# Reshaping a minibinder for a DUF427 protein

The target is a DUF427 domain-containing protein from Comamonadaceae.

Target sequence: MKATWNGATIAESDDIAVVEGNHYFPMSSLNRDVVSFSNHKTTCAWKGQASYLSLLVNGEMNTDAAWYYAEPKSGAEEVADRVAFWKGVKIEP

Starting binder sequence: SEVDRLAREARRLMRRAERVARATGGGGSAAYAALFRRLRPVIARADALHEEVEEAGDPRLEERYDALQEAAERVWDFLVERSPELIALLKR

The predicted pose of the binder on its target:
């Protein structure tokens, strides 16, 4: 599977976890050349605190377009060490 | 406001869960499962609202949304501590 945005591959892997309809890629598959840290955090009641990454591709920023759980709660181990995408990031087989 | 309505429901479920625990001495697994069934749509709808809250960009709405997720989290944690099998039911 491949995640793409604005003409760049953001992540590519065959090792995908699908949780609540979201495709979670291994964090190690992330193209580090196009990501930057964000201070944004949200809480999911059963997965825990989500942390965010922004995408910067061809000079364009997609703020908080990726999320991950640094310390998933008990029962959410499936998302550990993984990253998911929204805000127009395309997921392709 | 839907965020506020869901937060009130989560807090109401917390009070019910506490009453169950007091009444059963912590052994009311069927009653906890019934409360989970009421909590599940709250969690699902709260998660579905996340994009709308982010797009609004309103710090006061974000604060109220965080309060909703924290209230739902309290109920979830309370139920799972007493009925760990509920974790599998939520993931379905």
């Amino acid at each position: 599977m491949k995640a793409t945005w604005n003409g760049a591959t953001i992540a590519e892997s065959d090792d995908i976890a699908v949780v609540e309809g979201n495709h979670y890629f291994p964090m190690s598959s992330l193209n580090r050349d196009v990501v930057s840290f964000s201070n944004h955090k949200t809480t999911c009641a059963w997965k825990g605190q989500a942390s965010y990454l922004s995408l910067l591709v061809n000079g364009e920023m997609n703020t908080d377009a990726a999320w991950y759980y640094a310390e998933p709660k008990s029962g959410a181990e499936e998302v550990a060490d993984r990253v998911a995408f929204w805000k127009g990031v395309k997921i392709e087989p | 406001s839907e965020v506020d309505r869901l937060a009130r429901e989560a807090r109401r479920l917390m009070r019910r869960a506490e009453r169950v625990a007091r009444a059963t001495g912590g052994g009311g697994s069927a009653a906890y499962a019934a409360l989970f069934r009421r909590l599940r749509p709250v969690i699902a709808r709260a998660d579905a609202l996340h994009e709308e809250v982010e797009e609004a960009g309103d710090p006061r709405l974000e604060e109220r949304y965080d309060a909703l997720q924290e209230a739902a989290e309290r109920v979830w944690d309370f139920l799972v501590e007493r009925s760990p099998e509920l974790i599998a039911l939520l993931k379905r």

Every structure and every effect on binding described here comes from computation, not from experiment.

## The target loops bearing A45, W46 and W86

Problem: Binder D47, on helix 2, lies near the like-charged target E20, and L90, on helix 4, rests against target W46. Should D47->A and L90->A go into affinity maturation?

Solution: No; the pair is predicted to undermine binding, so the starting design remains the template, the design on which new variants are built. The variant cannot be placed reliably on the target. Losing the leucine's nonpolar contact may outweigh any relief of repulsion, but the two effects are not separated.

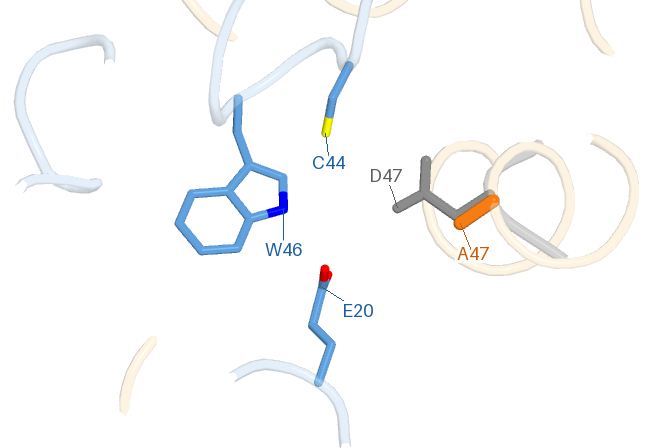
D47->A, laid onto the earlier design's pose, with the old side chain gray, the new one orange and target E20, C44 and W46 blue. In every panel, a dashed line is a polar contact in that particular model; the text counts only contacts that most of the models share.

Problem: Binder Q69, on helix 3, touches target T43 and hydrogen-bonds to the backbone of target A45, while L90 meets target W46. Is the binder worse than the template after Q69->N and L90->M?

Solution: No, it is predicted to bind better, and both substitutions enter the template. N69 keeps the T43 contact without the hydrogen bond, and M90 stays against W46. Binder H50, E73 and W76 gain contacts with target W86, T43 and A45, respectively. The shorter amide or the flexible methionine may let the helices settle closer.

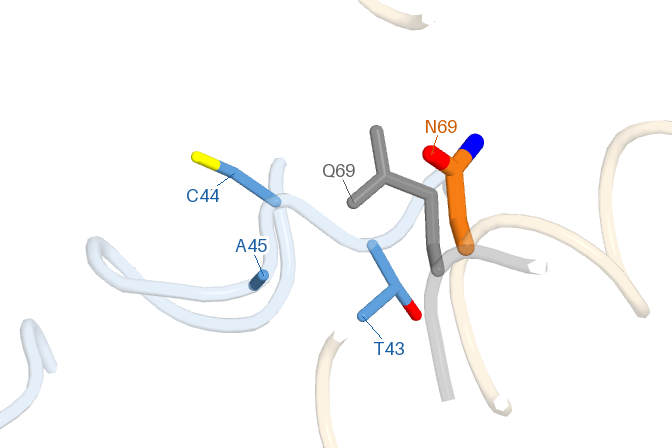
Q69->N beside target T43, C44 and A45.

Problem: Binder E54, on helix 2, hydrogen-bonds to target H40, touches target W86 and lies near the acidic target D64. I87, on helix 4, covers target G75. Where does a variant with E54->A and I87->P stand relative to the template?

Solution: Far behind in predicted binding, with no dependable docked arrangement. Proline lacks the backbone NH that a helix relies on, so it may distort helix 4, although its effect cannot be separated from the alanine's.

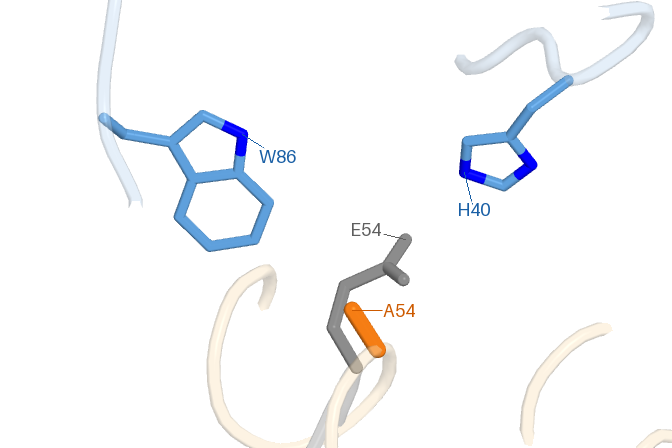
E54->A beside target H40 and W86.

Problem: Binder I43, on helix 2, sits against target A45. Should I43->V be carried forward?

Solution: No; it is expected to weaken binding. Valine still reaches A45, but binder K91 loses a contact with target W46. Being one carbon smaller, valine probably fills the space beside the little alanine less snugly.

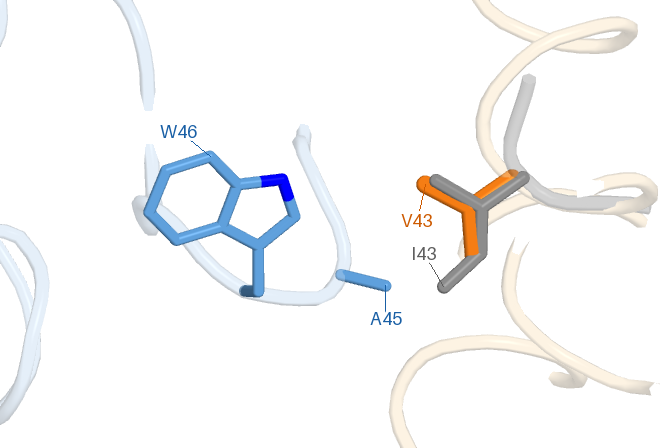
I43->V with target A45 and W46.

## Target W86 and the strand carrying T42 and T43

Problem: Binder E51, on helix 2, leans on target W86, and N69 on target T43. Is the binder worse after E51->K and N69->E?

Solution: Yes, it is predicted to bind far worse, and no trustworthy complex emerges. One substitution reverses a charge and the other puts a charge beside the target strand, where shedding water could be costly. Either might be responsible.

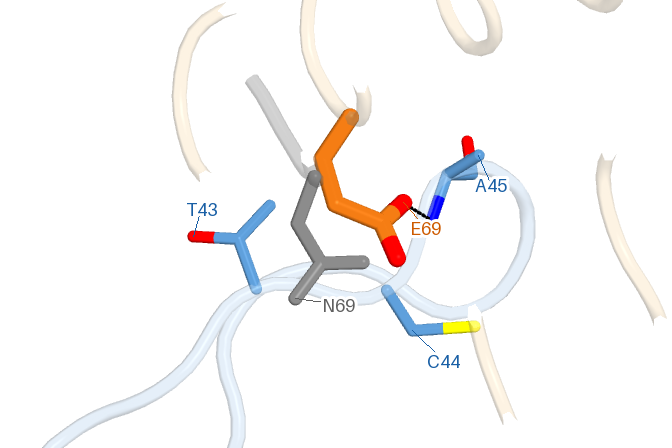
N69->E near target T43, C44 and A45.

Problem: Binder H50, on helix 2, nestles among target T42, Y52 and W86, while A72, on helix 3, only grazes target A45. Where do H50->F and A72->T leave the binder?

Solution: Behind the template in computed binding. Both new side chains keep the old neighbors. Binder N69 gains a hydrogen bond to the backbone of target T43, while binder E73 loses touch with that residue. Position 50 may prefer a polar group, or threonine may suit the helix less than alanine; the contacts do not decide.

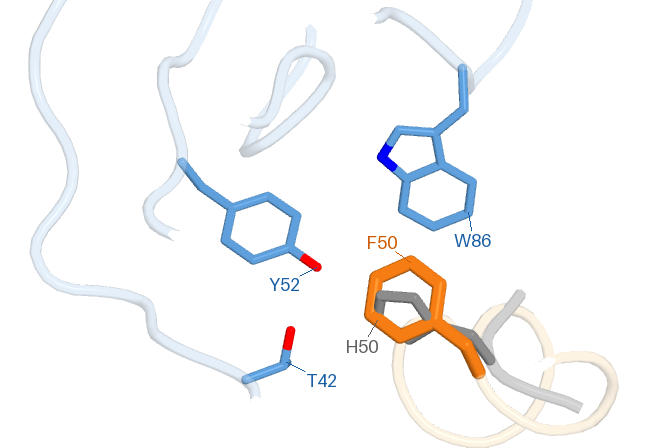
H50->F among target T42, Y52 and W86.

Problem: Binder E51 lies against target W86. Does E51->D belong in the next template?

Solution: No; it is predicted to undermine binding. Aspartate still touches W86, and binder H50 and N69 gain hydrogen bonds to target Y52 and the target T43 backbone, while binder E73 leaves T43. With the charge unchanged, glutamate's longer reach or stronger helix preference may be what matters.

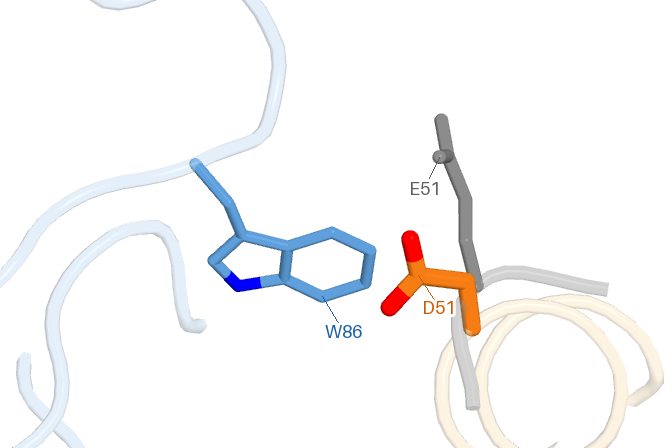
E51->D next to target W86.

Problem: Binder D66, on helix 3, makes no lasting contact with the target. Is the binder worse than the template after D66->E?

Solution: No, modelled binding improves, and E66 joins the template. It lies against target T42 and hydrogen-bonds to both the side chain and backbone of target T43. Binder N69 also gains a bond to that backbone. The extra methylene apparently brings the carboxylate within reach of the strand's polar groups.

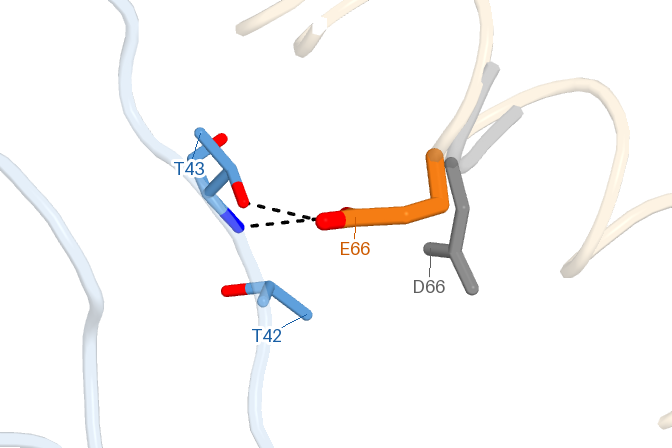
D66->E alongside target T42 and T43.

## Contacts from target H40 to target G75

Problem: Binder E51 touches target W86, and I87 touches target G75. How does a variant with E51->R and I87->R compare with the template?

Solution: It falls behind in predicted binding. R51 still meets W86, while R87 contacts target S74 instead of G75. A compact nonpolar side chain may lie better over glycine, or position 51 may disfavor positive charge, which would also fit the earlier lysine variant.

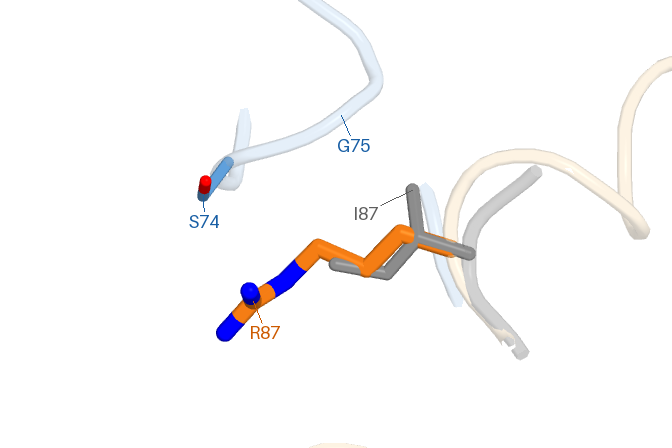
I87->R by target S74 and G75.

Problem: Binder I43 contacts target A45, while E54 hydrogen-bonds to target H40 and rests against both it and target W86. Should I43->Y and E54->N go into affinity maturation?

Solution: No; they are expected to damage binding badly. Y43 spans target A45 and W46, and N54 keeps W86 but loses H40. The bulky tyrosine may crowd the loop despite its added contact, though the asparagine could contribute too.

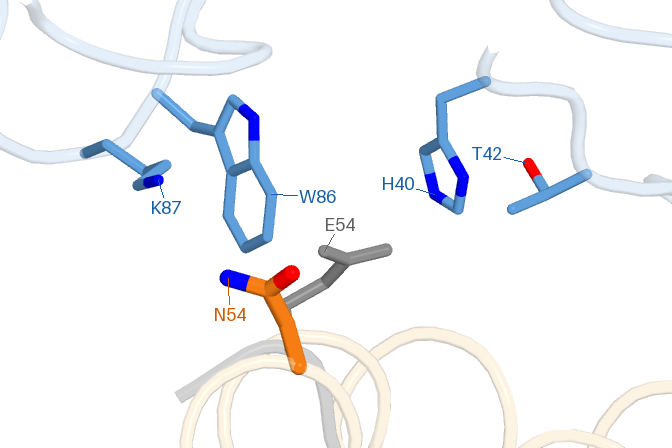
E54->N with target H40, T42, W86 and K87.

Problem: Binder E66 touches target T42 and hydrogen-bonds to target T43, while M90 meets target W46. Is the binder worse after E66->I and M90->L?

Solution: Yes, computed binding is much worse. L90 keeps the W46 contact, but I66 no longer engages the target. Binder N69 loses its bond to the T43 backbone, and binder K91 loses W46. Isoleucine's side chain cannot hydrogen-bond, a likely cause given what E66 adds alone, although the return to leucine may also count.

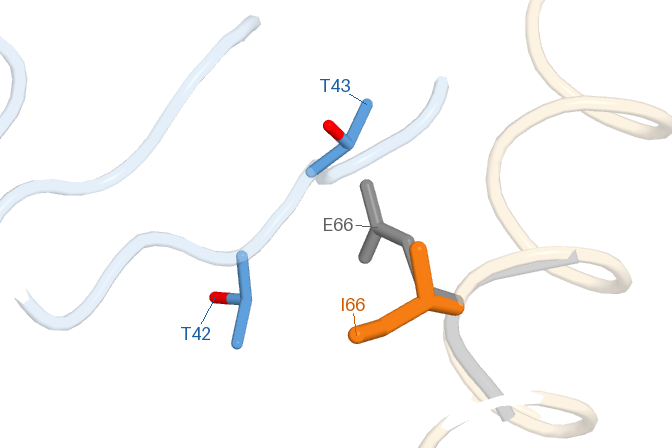
E66->I alongside target T42 and T43.

## Binder helix 3 opposite target A45 and K73

Problem: Binder N69 hydrogen-bonds to the target T43 backbone. One turn along, binder E73 touches target T43 and A45 and forms a salt bridge with target K73. Where does a variant with N69->W and E73->D stand?

Solution: Far behind the template in predicted binding, without a convincing bound position. Tryptophan may be too large for the asparagine's space, and aspartate may weaken the helix. Neither is tested alone.

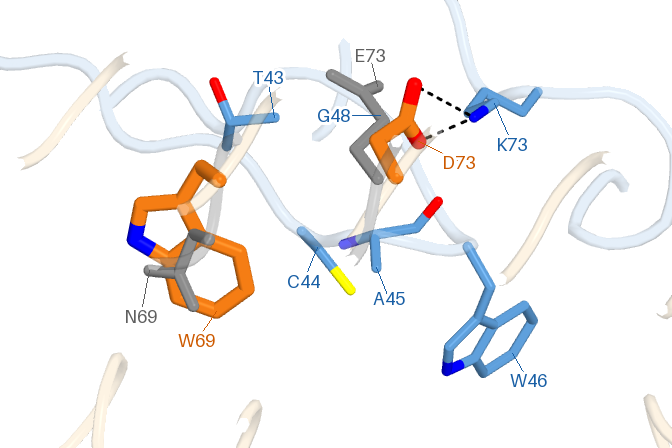
N69->W and E73->D with target T43, A45, W46 and K73.

Problem: Binder G25 sits in a loop with no regular target contact, and W76, on helix 3, lies against target A45 and W46. Should G25->E and W76->Y be carried forward?

Solution: They are optional; predicted binding is about the same, and the template is kept. E25 stays free of the target. Y76 keeps both neighbors and adds target K73, while binder I87 gains target S74 and binder K91 loses W46. Tyrosine's ring seems an adequate stand-in for tryptophan's.

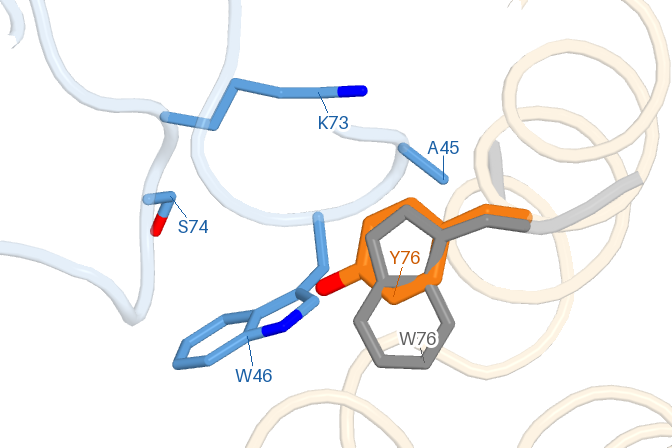
W76->Y among target A45, W46, K73 and S74.

Problem: Binder E73 pairs with target K73 and touches target T43 and A45, while W76 covers target A45 and W46. Is the binder worse after E73->S and W76->Y?

Solution: No, it is modelled to bind about equally, and the template stands. S73 touches A45 and hydrogen-bonds to K73, Y76 meets W46 and K73, and binder H50 loses target W86. This suggests that the salt bridge is replaceable.

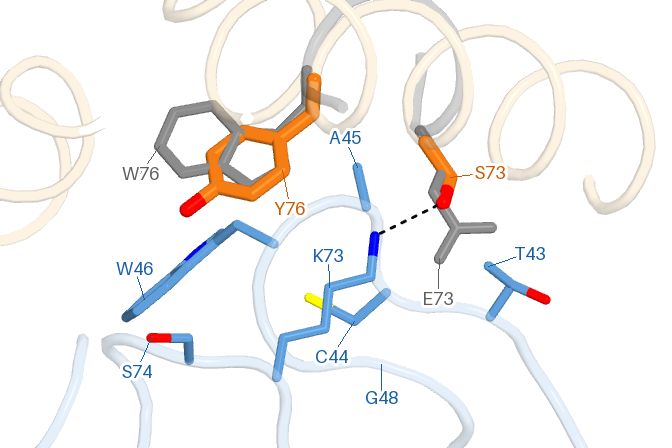
E73->S and W76->Y near target T43, A45, W46 and K73.

Problem: Binder Y65, on helix 3, has no consistent target partner, whereas E73 contacts target T43, A45 and K73. Where do Y65->H and E73->A put the binder?

Solution: Ahead in predicted binding, and this variant becomes the template. H65 has no steady partner either, and A73 keeps only A45, so the contacts do not explain the gain. Alanine favors helices and may avoid the cost of partly burying a charge, but an indirect effect of H65 is also possible.

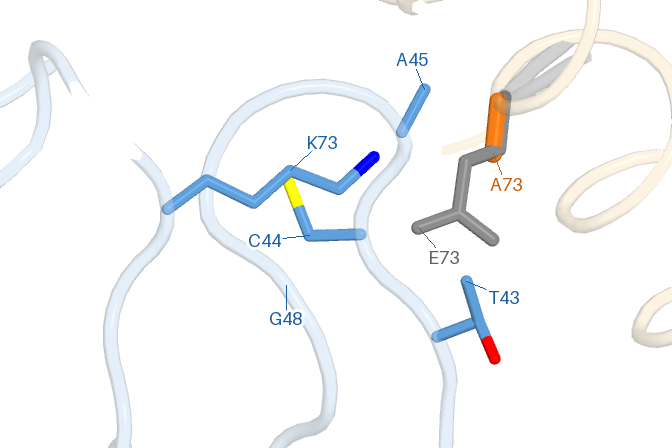
E73->A near target T43, C44, A45 and K73.

## The face formed by binder helices 2 and 3

Problem: Binder I43 rests on target A45, and E70, on helix 3, just brushes target T43. Should I43->V and E70->F go into affinity maturation?

Solution: No; they are predicted to reduce binding. V43 keeps A45 and F70 settles against T43, but binder K91 loses target W46. This echoes the result for valine alone, and the phenylalanine's contact does not appear to compensate.

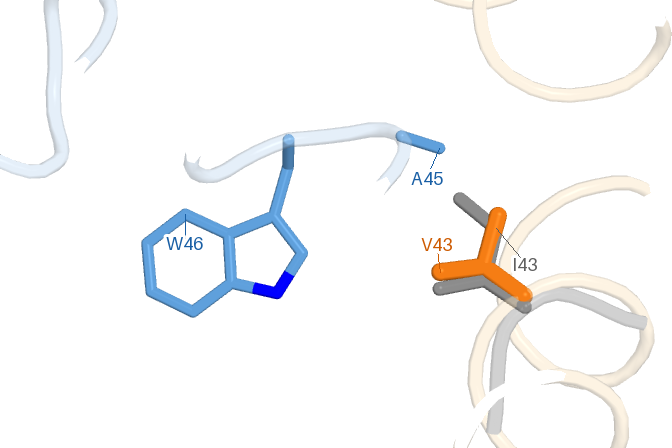
I43->V beside target A45 and W46.

Problem: Binder H50 touches target T42 and W86, while E54, in the present template, touches only W86. Is the binder worse after H50->Q and E54->A?

Solution: No, it is expected to bind better, and both substitutions are kept. Q50 and A54 each contact W86, and no new contact accounts for the gain. With no bond to target H40 left to lose, alanine may remove an unneeded charge, or flexible glutamine may fit better. The result also points toward proline as the trouble in the earlier variant containing E54->A.

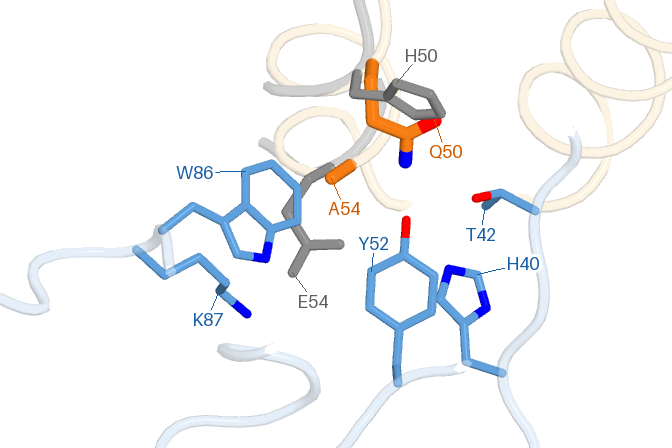
H50->Q and E54->A with target H40, T42, Y52 and W86.

Problem: Binder E63, on helix 3, makes no persistent target contact, while W76 spans target A45 and W46. Where does a variant with E63->R and W76->F stand?

Solution: Far behind the template in computed binding. R63 does not engage the target, and F76 keeps W46 but loses A45. Since one tyrosine variant loses A45 without harm, that alone is a weak explanation. Position 76 may need a larger ring system or a polar group on its ring, or the charge reversal at 63 may act indirectly.

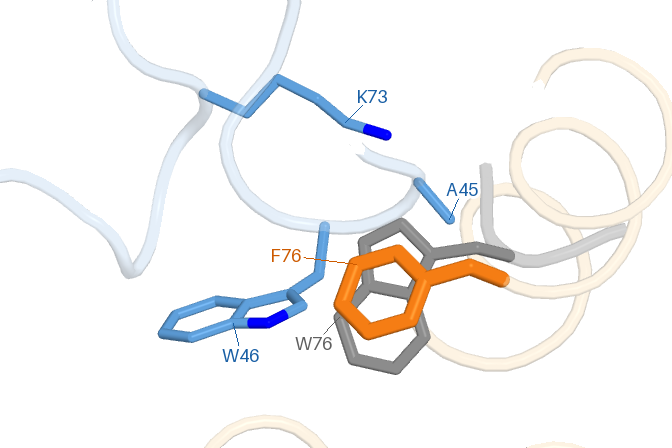
W76->F with target A45, W46 and K73.

## The interface as a whole

The best design carries H50->Q, E54->A, Y65->H, D66->E, Q69->N, E73->A and L90->M. It is predicted to bind far better than the starting design, with a confidently modelled interface.

Final binder sequence: SEVDRLAREARRLMRRAERVARATGGGGSAAYAALFRRLRPVIARADALQEEVAEAGDPRLEERHEALNEAAARVWDFLVERSPELIALMKR

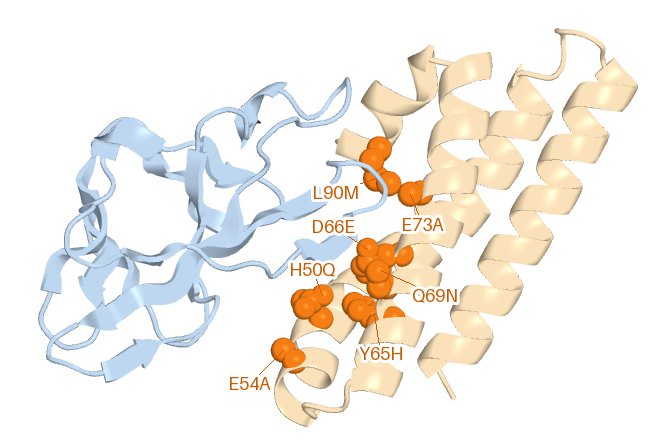
The final complex, with the target pale blue, the binder pale orange and side chains that differ from the start as orange spheres.

Along the target strand, the predictions favor hydrogen-bonding side chains of suitable length. Binder E66 and N69 both bond to target T43, and glutamate at 66 is the only gain traced to a single substitution.

Over the target loops, they mostly favor nonpolar packing: binder I43 and A73 against target A45, tryptophan or tyrosine at 76 and M90 against target W46, and I87 over target G75. Binder Q50, E51 and A54 gather around target W86. Binder D77 forms a salt bridge with target K73, and binder K91 bonds to the G75 backbone, though neither is varied.

The predictions argue against shortening binder I43 or E51. Less certainly, because these substitutions come in pairs, they disfavor positive charge at 51, isoleucine at 66, tyrosine at 43, tryptophan or glutamate at 69, phenylalanine at 50 or 76, proline or arginine at 87, and alanine at 90.